Student: Which surface of the target does this antibody Fv cover?

Tutor: It covers a patch of strands and adjoining loops on a bacterial DUF951 domain-containing protein. All structures and binding outcomes here come from computational prediction rather than measurement.

Student: The target sequence is: MIEISAPIYLGDVVEMRKPHPCGGKQWEVVRVGADIGLVCLTCGRRVLLPRRNFARGVKKFIRRGTPPPAEQQIF

The starting VH and VL, each numbered sequentially along its own chain, are: VH: QVQLQESGPGLVKPSQTLSLTCSFSGFPESLSYIAAGWIRQPSGKGLEWLAYIRRSNHKFYNPSLKSRLTISKDTSKNQVSLKITSVTAADTAVYFCARLYDMVFDYWGQGTLVTVSS VL: DIQMTQSTSSLSASVGDRVTITCRASQRIEGFLAWYQQKPGKAVKLLIYYASKLQSGVPSRFSGSGSGTDYTLTISSLQQEDFATYFCQQDQGTPWTFGQGTKLEIK

Predicted structure:
């Protein structure tokens, strides 16, 4: 798991502790805010998780996204 | 100003490969941060999603086109491209590119007409 | 595949009317639904995402609601610039699918 306050960027690729029912383990972050939007990179299924649930569920970062320009900071 | 501009051949003969490009301009973020997709609309008909490409370069295609599609990004040219192989008259449509934020298309180009005809 | 159905293909209304456009999914989509506006010669505009969230720059007379399989777009007081074709789209999973569209015409 990661700290609740850890920076999360659009385009982060994570491995989640619980695999998706399709068998996929890797997810891309597609929304950053109070909820974290994820897409399964195997089947394309979309989910939203509260930030706390995301932080508890992350096993590791596979690849870090790049921070958006300051004018388009989305959390 | 944020703009997406589609560019395509206008006319393509059956069995050939249709190549489309989408040029991004005025976006504050680099194309490497942008997810994008392609949608088409035959005359007088509804919208059909074709493909999208993630910031991570993972690609998703509409299975109804059975691997005839290839989507790619060229960040050095600020372009997203789509190829459709083995075209038929059923591929005649207006083709749109759009930016994907989350899983929704929040900015669209104005579209480019492609006609497949002998 | 998830099919999206807009049962009304055309709708006539007057400026100032409250207008409701409906969209039904063939299976539950957990609120992953967007509404778009298309006018001839113009770029398509996103109005509503996640069933009910208003896109930045869209007038507050537009609203969305619904859950499960049944979703609506409402225009609370129709303006002359609102006649257009309106599409719903599910973003629950690929393939992304659109409704057939509802053309809103002003009487």
């Amino acid at each position: 798991m990661i700290e609740i306050s850890a920076p999360i960027y659009l385009g982060d690729v994570v491995e989640m502790r619980k695999p998706h029912p399709c068998g996929g383990k890797q997810w891309e972050v597609v929304r950053v805010g109070a909820d974290i939007g994820l897409v399964c990179l195997t089947c394309g299924r979309r989910v939203l998780l509260p930030r706390r649930n995301f932080a508890r569920g992350v096993k590791k970062f596979i690849r870090r996204g790049t921070p958006p320009p300051a004018e388009q900071q989305i959390f | 100003q944020v703009q997406l501009q589609e560019s395509g051949p206008g006319l393509v003969k059956p069995s050939q490969t249709l190549s489309l490009t989408c040029s991004f301009s005025g976006f504050p973020e680099s194309l490497s941060y942008i997810a994008a997709g392609w949608i088409r609309q035959p005359s007088g008909k509804g919208l059909e999603w074709l493909a999208y490409i993630r910031r991570s370069n993972h690609k998703f295609y509409n299975p109804s086109l059975k691997s005839r599609l290839t989507i790619s990004k060229d960040t050095s040219k600020n372009q997203v491209s789509l190829k459709i192989t083995s075209v038929t008259a059923a591929d005649t449509a207006v083709y749109f590119c759009a930016r994907l934020y989350d899983m929704v298309f929040d900015y669209w180009g104005q579209g480019t007409l492609v006609t497949v005809s002998s | 595949d998830i099919q999206m159905t807009q049962s009304t293909s055309s709708l006539s209304a007057s400026v100032g009317d409250r207008v409701t456009i409906t969209c039904r999914a063939s299976q539950r989509i957990e609120g992953f639904l967007a509404w778009y506006q298309q006018k001839p010669g113009k770029a398509v505009k996103l109005l509503i995402y996640y069933a009910s969230k208003l896109q930045s720059g869209v007038p507050s007379r537009f609203s969305g609601s619904g859950s499960g399989t049944d979703y609506t777009l409402t225009i609370s007081s129709l303006q002359q610039e609102d006649f257009a074709t309106y599409f719903c789209q599910q973003d629950q999973g690929t393939p992304w699918t659109f409704g057939q569209g509802t053309k809103l015409e002003i009487k």

Calling the best design so far the template, what does the first step, VL Q92L, do?

Tutor: It is predicted to be tolerated, and the template stays. Both side chains rest against target R45, and the hydrogen bond to target R46 survives because it joins the backbones.

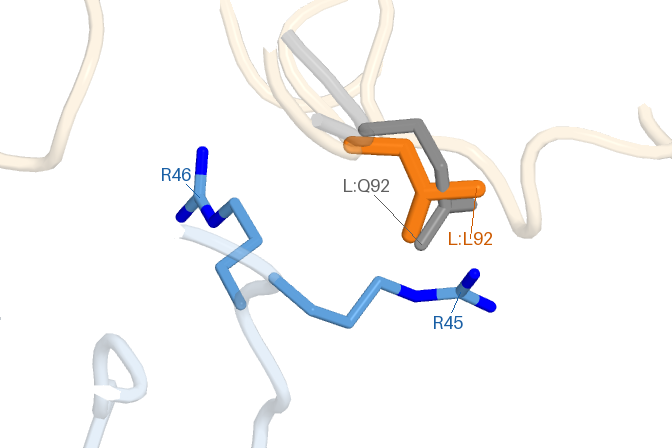
VL Q92L is shown with the old side chain gray, the new one orange, and target R45 and R46 blue. Each close-up shows one of several predicted models, with close polar atoms joined by dashes; only those that persist from model to model count as bonds in the text.

Student: What about VH E29L with VL F32M?

Tutor: The pair is expected to make little difference and is not kept. VH 29 loses a glancing contact, while VL methionine retains target R46 and L48 but gives up V47.

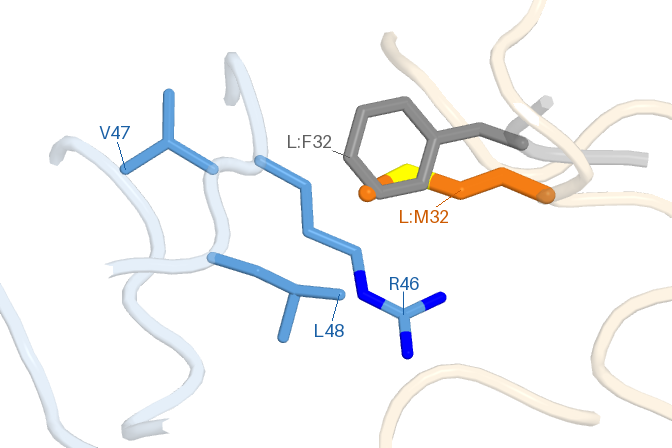
VL F32M is shown with target R46, V47 and L48.

Student: And VH R54Y with VL Y50N?

Tutor: This is predicted to be highly advantageous and becomes the template. In CDR-H2, VH 54 trades a salt bridge with target E28 for packing across E28, V39 and L41. VL 50 leaves target L48 and grazes R31. Tyrosine may suit that partly nonpolar patch better than arginine, though this step cannot separate the changes.

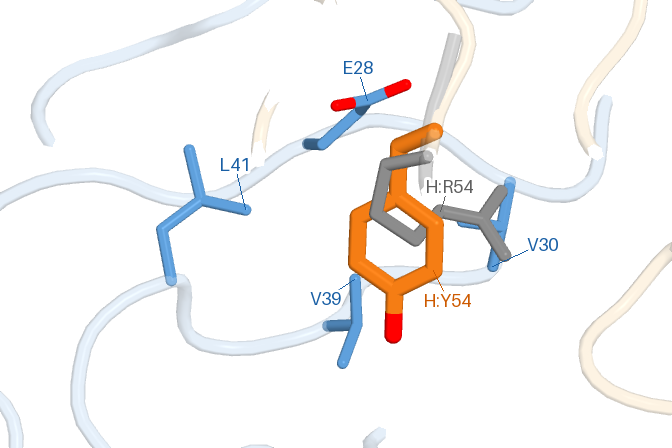
VH R54Y is shown with target E28, V30, V39 and L41.

Student: What follows from VH Y54L?

Tutor: Leucine is expected to help, so it is carried forward. It keeps target E28 but gives up V39 and L41, while VL T94 gains a hydrogen bond to the target C43 backbone. Other contacts disappear too, so the contacts do not readily explain the gain.

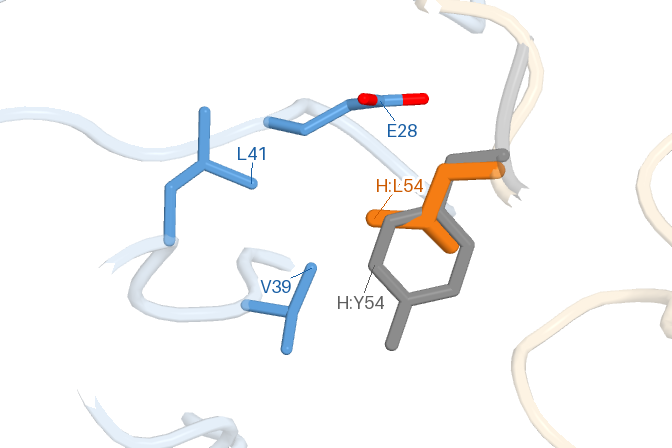
VH Y54L is shown with target E28, V39 and L41.

Student: How do VH R55W and VL E30W fare?

Tutor: They are predicted to be severely damaging and are dropped. VH 55 keeps target L10 but exchanges G11 for V30, and VL 30 loses its salt bridge with target R45. Added bulk or lost charge at either site could be responsible.

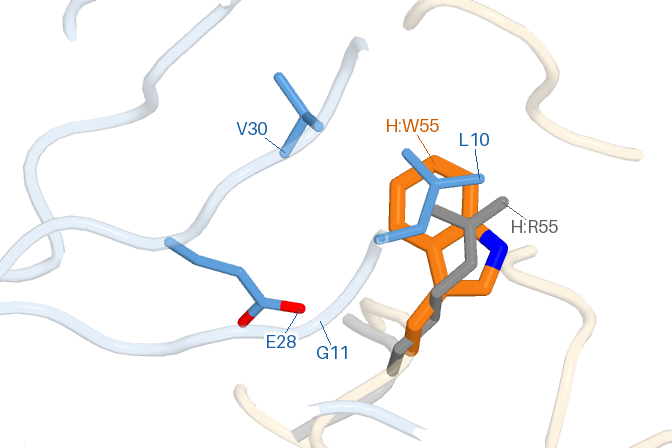
VH R55W is shown with target L10, G11, E28 and V30.

Student: What about the reversal VL N50Y?

Tutor: The prediction is neutral, so asparagine stays. Tyrosine regains target L48 without benefit, which suggests that VH 54 drove the earlier paired gain.

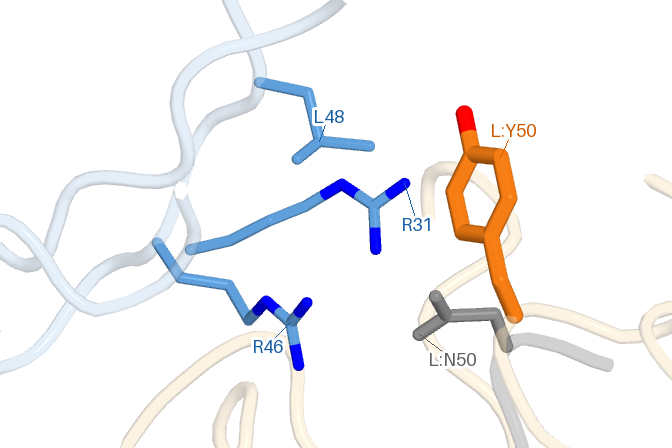
VL N50Y is shown with target R31, R46 and L48.

Student: And VH D102Q with VL N50D?

Tutor: Together they are expected to hurt, and the template stands. VH D102, in CDR-H3, forms salt bridges with target R31 and R46, whereas glutamine only packs against and hydrogen-bonds to R31. VL D50 makes its own bridge to target R31, but apparently cannot replace an acid that reaches both arginines.

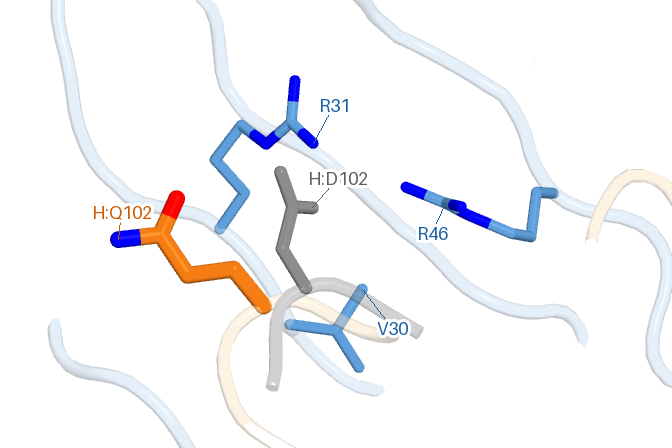
VH D102Q is shown with target V30, R31 and R46.

Student: What happens with VH L54Y and VL Q92W?

Tutor: Heavy damage is predicted, so neither is kept. Tyrosine recovers target V39 and L41, tryptophan adds a hydrogen bond with target R45, and VL E30 loses its bridge to that arginine. Tyrosine already ranks below leucine, so tryptophan cannot take all the blame.

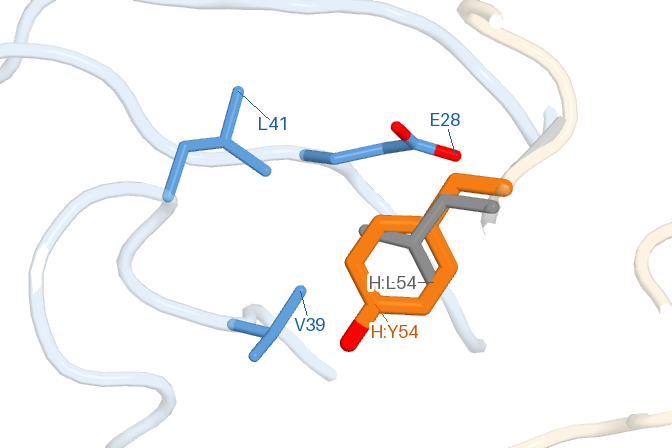
VH L54Y is shown with target E28, V39 and L41.

Student: How about VH Y101F with VH M103G?

Tutor: These CDR-H3 changes are predicted to be tolerated, without replacing the template. VH 101 has little contact to lose, but glycine gives up methionine's packing against target V30, V39 and R46. New contacts from VL D91 and Q92 to target R46 may compensate.

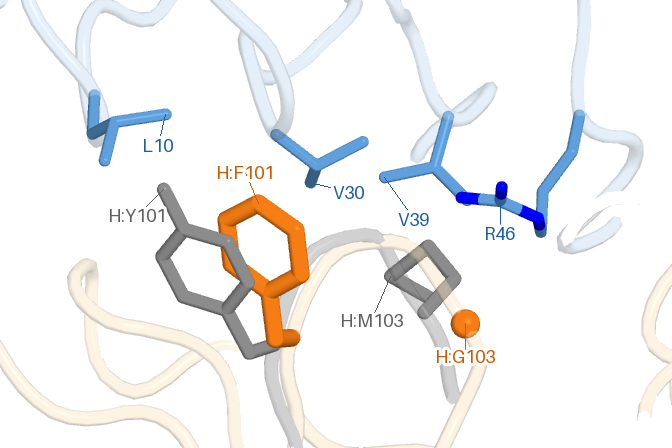
VH M103G and Y101F are shown with target L10, V30, V39 and R46.

Student: And VL T94V?

Tutor: It is expected neither to help nor to hurt, so threonine stays. Valine is similar in size but lacks a hydroxyl, and the lost hydrogen bond to the target C43 backbone appears dispensable.

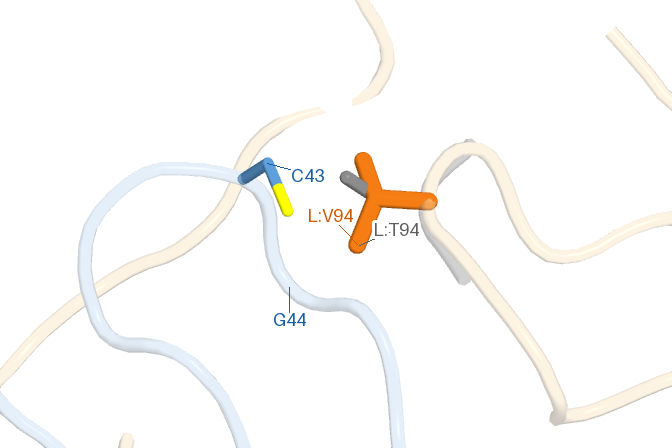
VL T94V is shown with target C43 and G44.

Student: What do VH Y52D and VH L54T do?

Tutor: They are predicted to be tolerated but are not adopted. VH 52 loses faint contacts with target V39 and G44, while threonine stays against target E28 and adds a hydrogen bond to it. The binder also shifts, making individual effects hard to read.

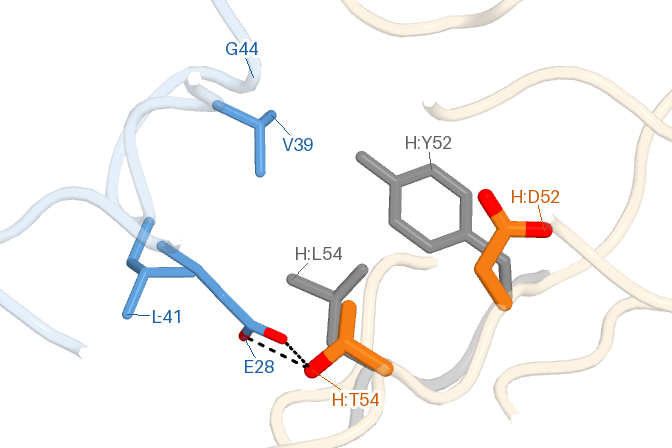
VH L54T and Y52D are shown with target E28, V39, L41 and G44.

Student: What about VH R55K with VL Q92W?

Tutor: This combination is expected to hurt badly and is discarded. Lysine preserves the charge but loses target L10. VL 92 loses its backbone hydrogen bond with target R46, and the bridge from VL E30 to target R45 goes too. Either change could be at fault.

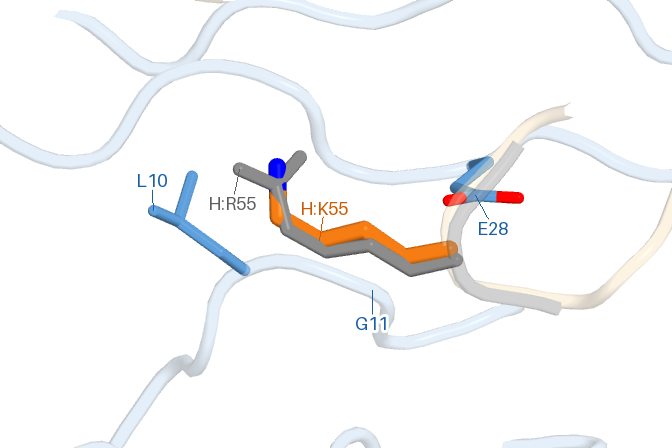
VH R55K is shown with target L10, G11 and E28.

Student: And VH F60E?

Tutor: It is predicted to be damaging, so phenylalanine remains. The ring lies against target L41, C43 and G44, whereas glutamate only brushes L41. VL Q92 also loses its hold on target R45 and R46. A charged group probably makes a poor cover for this uncharged patch.

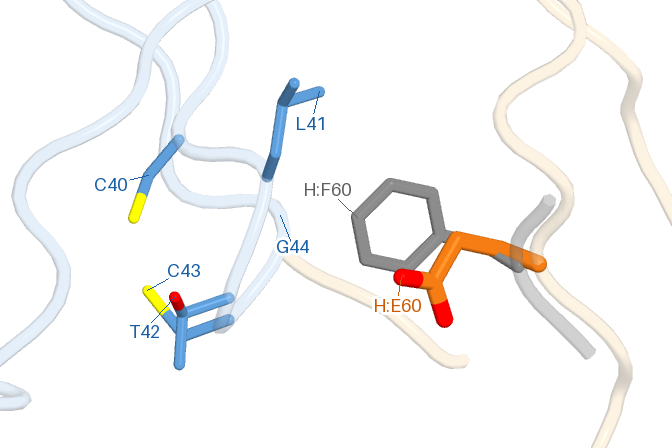
VH F60E is shown with target C40, L41, T42, C43 and G44.

Student: How does VL Q92L fare on the current template?

Tutor: Again the predicted effect is neutral, and it is not kept. Contacts with target R45 and R46 persist. VL E30 loses its salt bridge with target R45, so that loss alone is unlikely to explain the earlier setbacks.

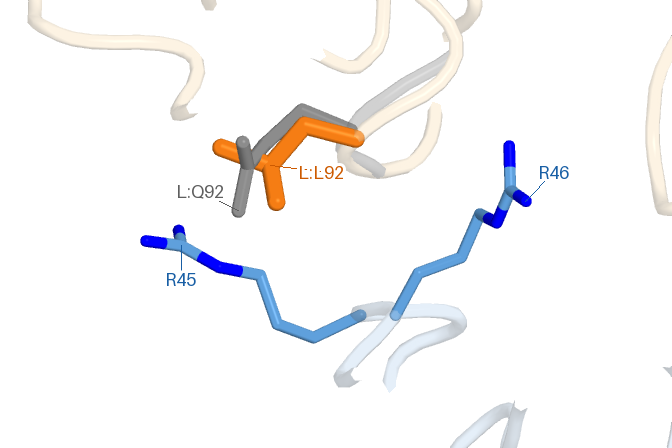
VL Q92L is shown with target R45 and R46.

Student: What about VH Y33N with VL Q92L?

Tutor: The pair is predicted to be advantageous, and both enter the template. In CDR-H1, asparagine replaces tyrosine's packing against target T66 with a hydrogen bond. VL 92 keeps its contacts, and VL D91 gains a hydrogen bond with target R46. Since VL Q92L alone is neutral, asparagine probably supplies the gain, perhaps by suiting the polar threonine, though the changes may cooperate.

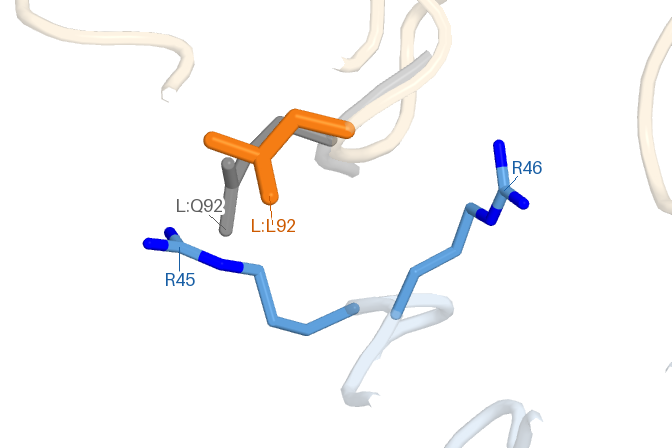
VL Q92L is shown beside target R45 and R46.

Student: And VH L54D?

Tutor: It is expected to hurt greatly, so leucine stays. Leucine rests against target E28, but with aspartate no reliable binding arrangement emerges, leaving no contacts to compare. Repulsion between the two acids is a plausible cause.

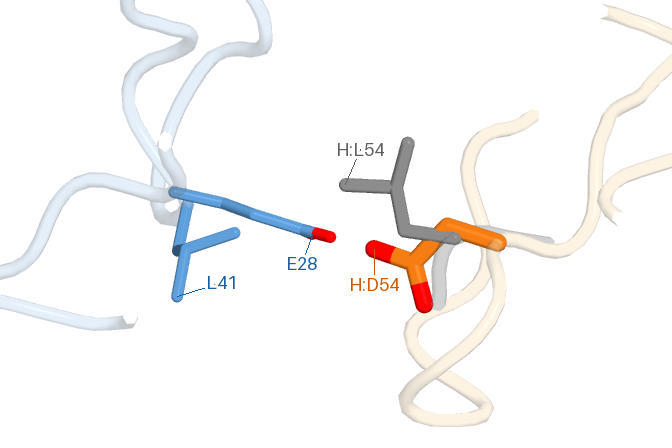
VH L54D is shown with target E28 and L41.

Student: What happens with VH R55M and VH F60Q?

Tutor: The predicted damage is large, and the template holds. Methionine retains target L10 and G11 but loses a hydrogen bond with R63. Glutamine replaces the ring's packing with a hydrogen bond to the target L41 backbone. Lost packing would fit the VH F60E result, but neither change is isolated.

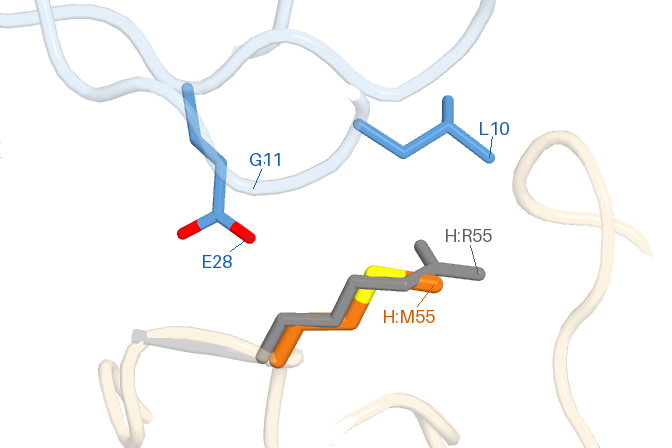
VH R55M is shown with target L10, G11 and E28.

Student: Which design ranks highest overall?

Tutor: The one carrying VH Y33N and R54L with VL Y50N and Q92L, which is predicted to bind far better than the start. Its sequences are: VH: QVQLQESGPGLVKPSQTLSLTCSFSGFPESLSNIAAGWIRQPSGKGLEWLAYILRSNHKFYNPSLKSRLTISKDTSKNQVSLKITSVTAADTAVYFCARLYDMVFDYWGQGTLVTVSS VL: DIQMTQSTSSLSASVGDRVTITCRASQRIEGFLAWYQQKPGKAVKLLIYNASKLQSGVPSRFSGSGSGTDYTLTISSLQQEDFATYFCQQDLGTPWTFGQGTKLEIK

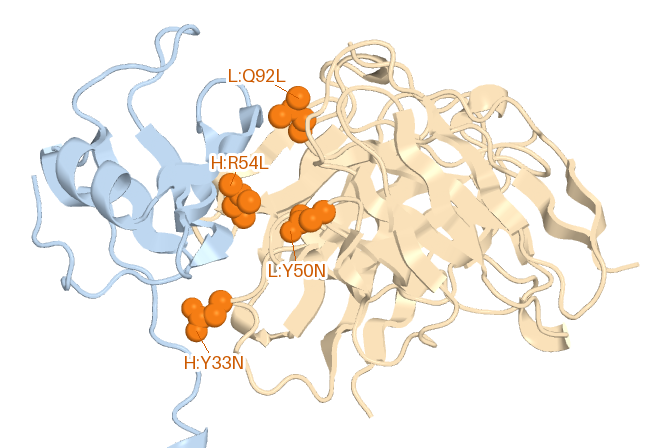
The final complex is shown with the target pale blue, the binder pale orange, and side chains that differ from the start as orange spheres.

Student: So what does this target want from a binder?

Tutor: The predictions favor an uncharged side chain at VH 54, against target E28. Leucine ranks above tyrosine, threonine is tolerated alongside VH Y52D, and arginine appears poorer. They also favor phenylalanine at VH 60 over target L41, C43 and G44, and probably an acid at VH 102 between target R31 and R46 and asparagine at VH 33 beside target T66. Arginine at VH 55, against target L10 and G11, looks worth keeping, although every replacement comes with another change.

VL 92 holds target R46 through its backbone and accepts glutamine or leucine, while VL 50 and 94 also allow some freedom. The predictions argue against acids at VH 54 and 60 and, less certainly, tryptophan at VL 92. Extra contacts alone do not ensure better predicted binding.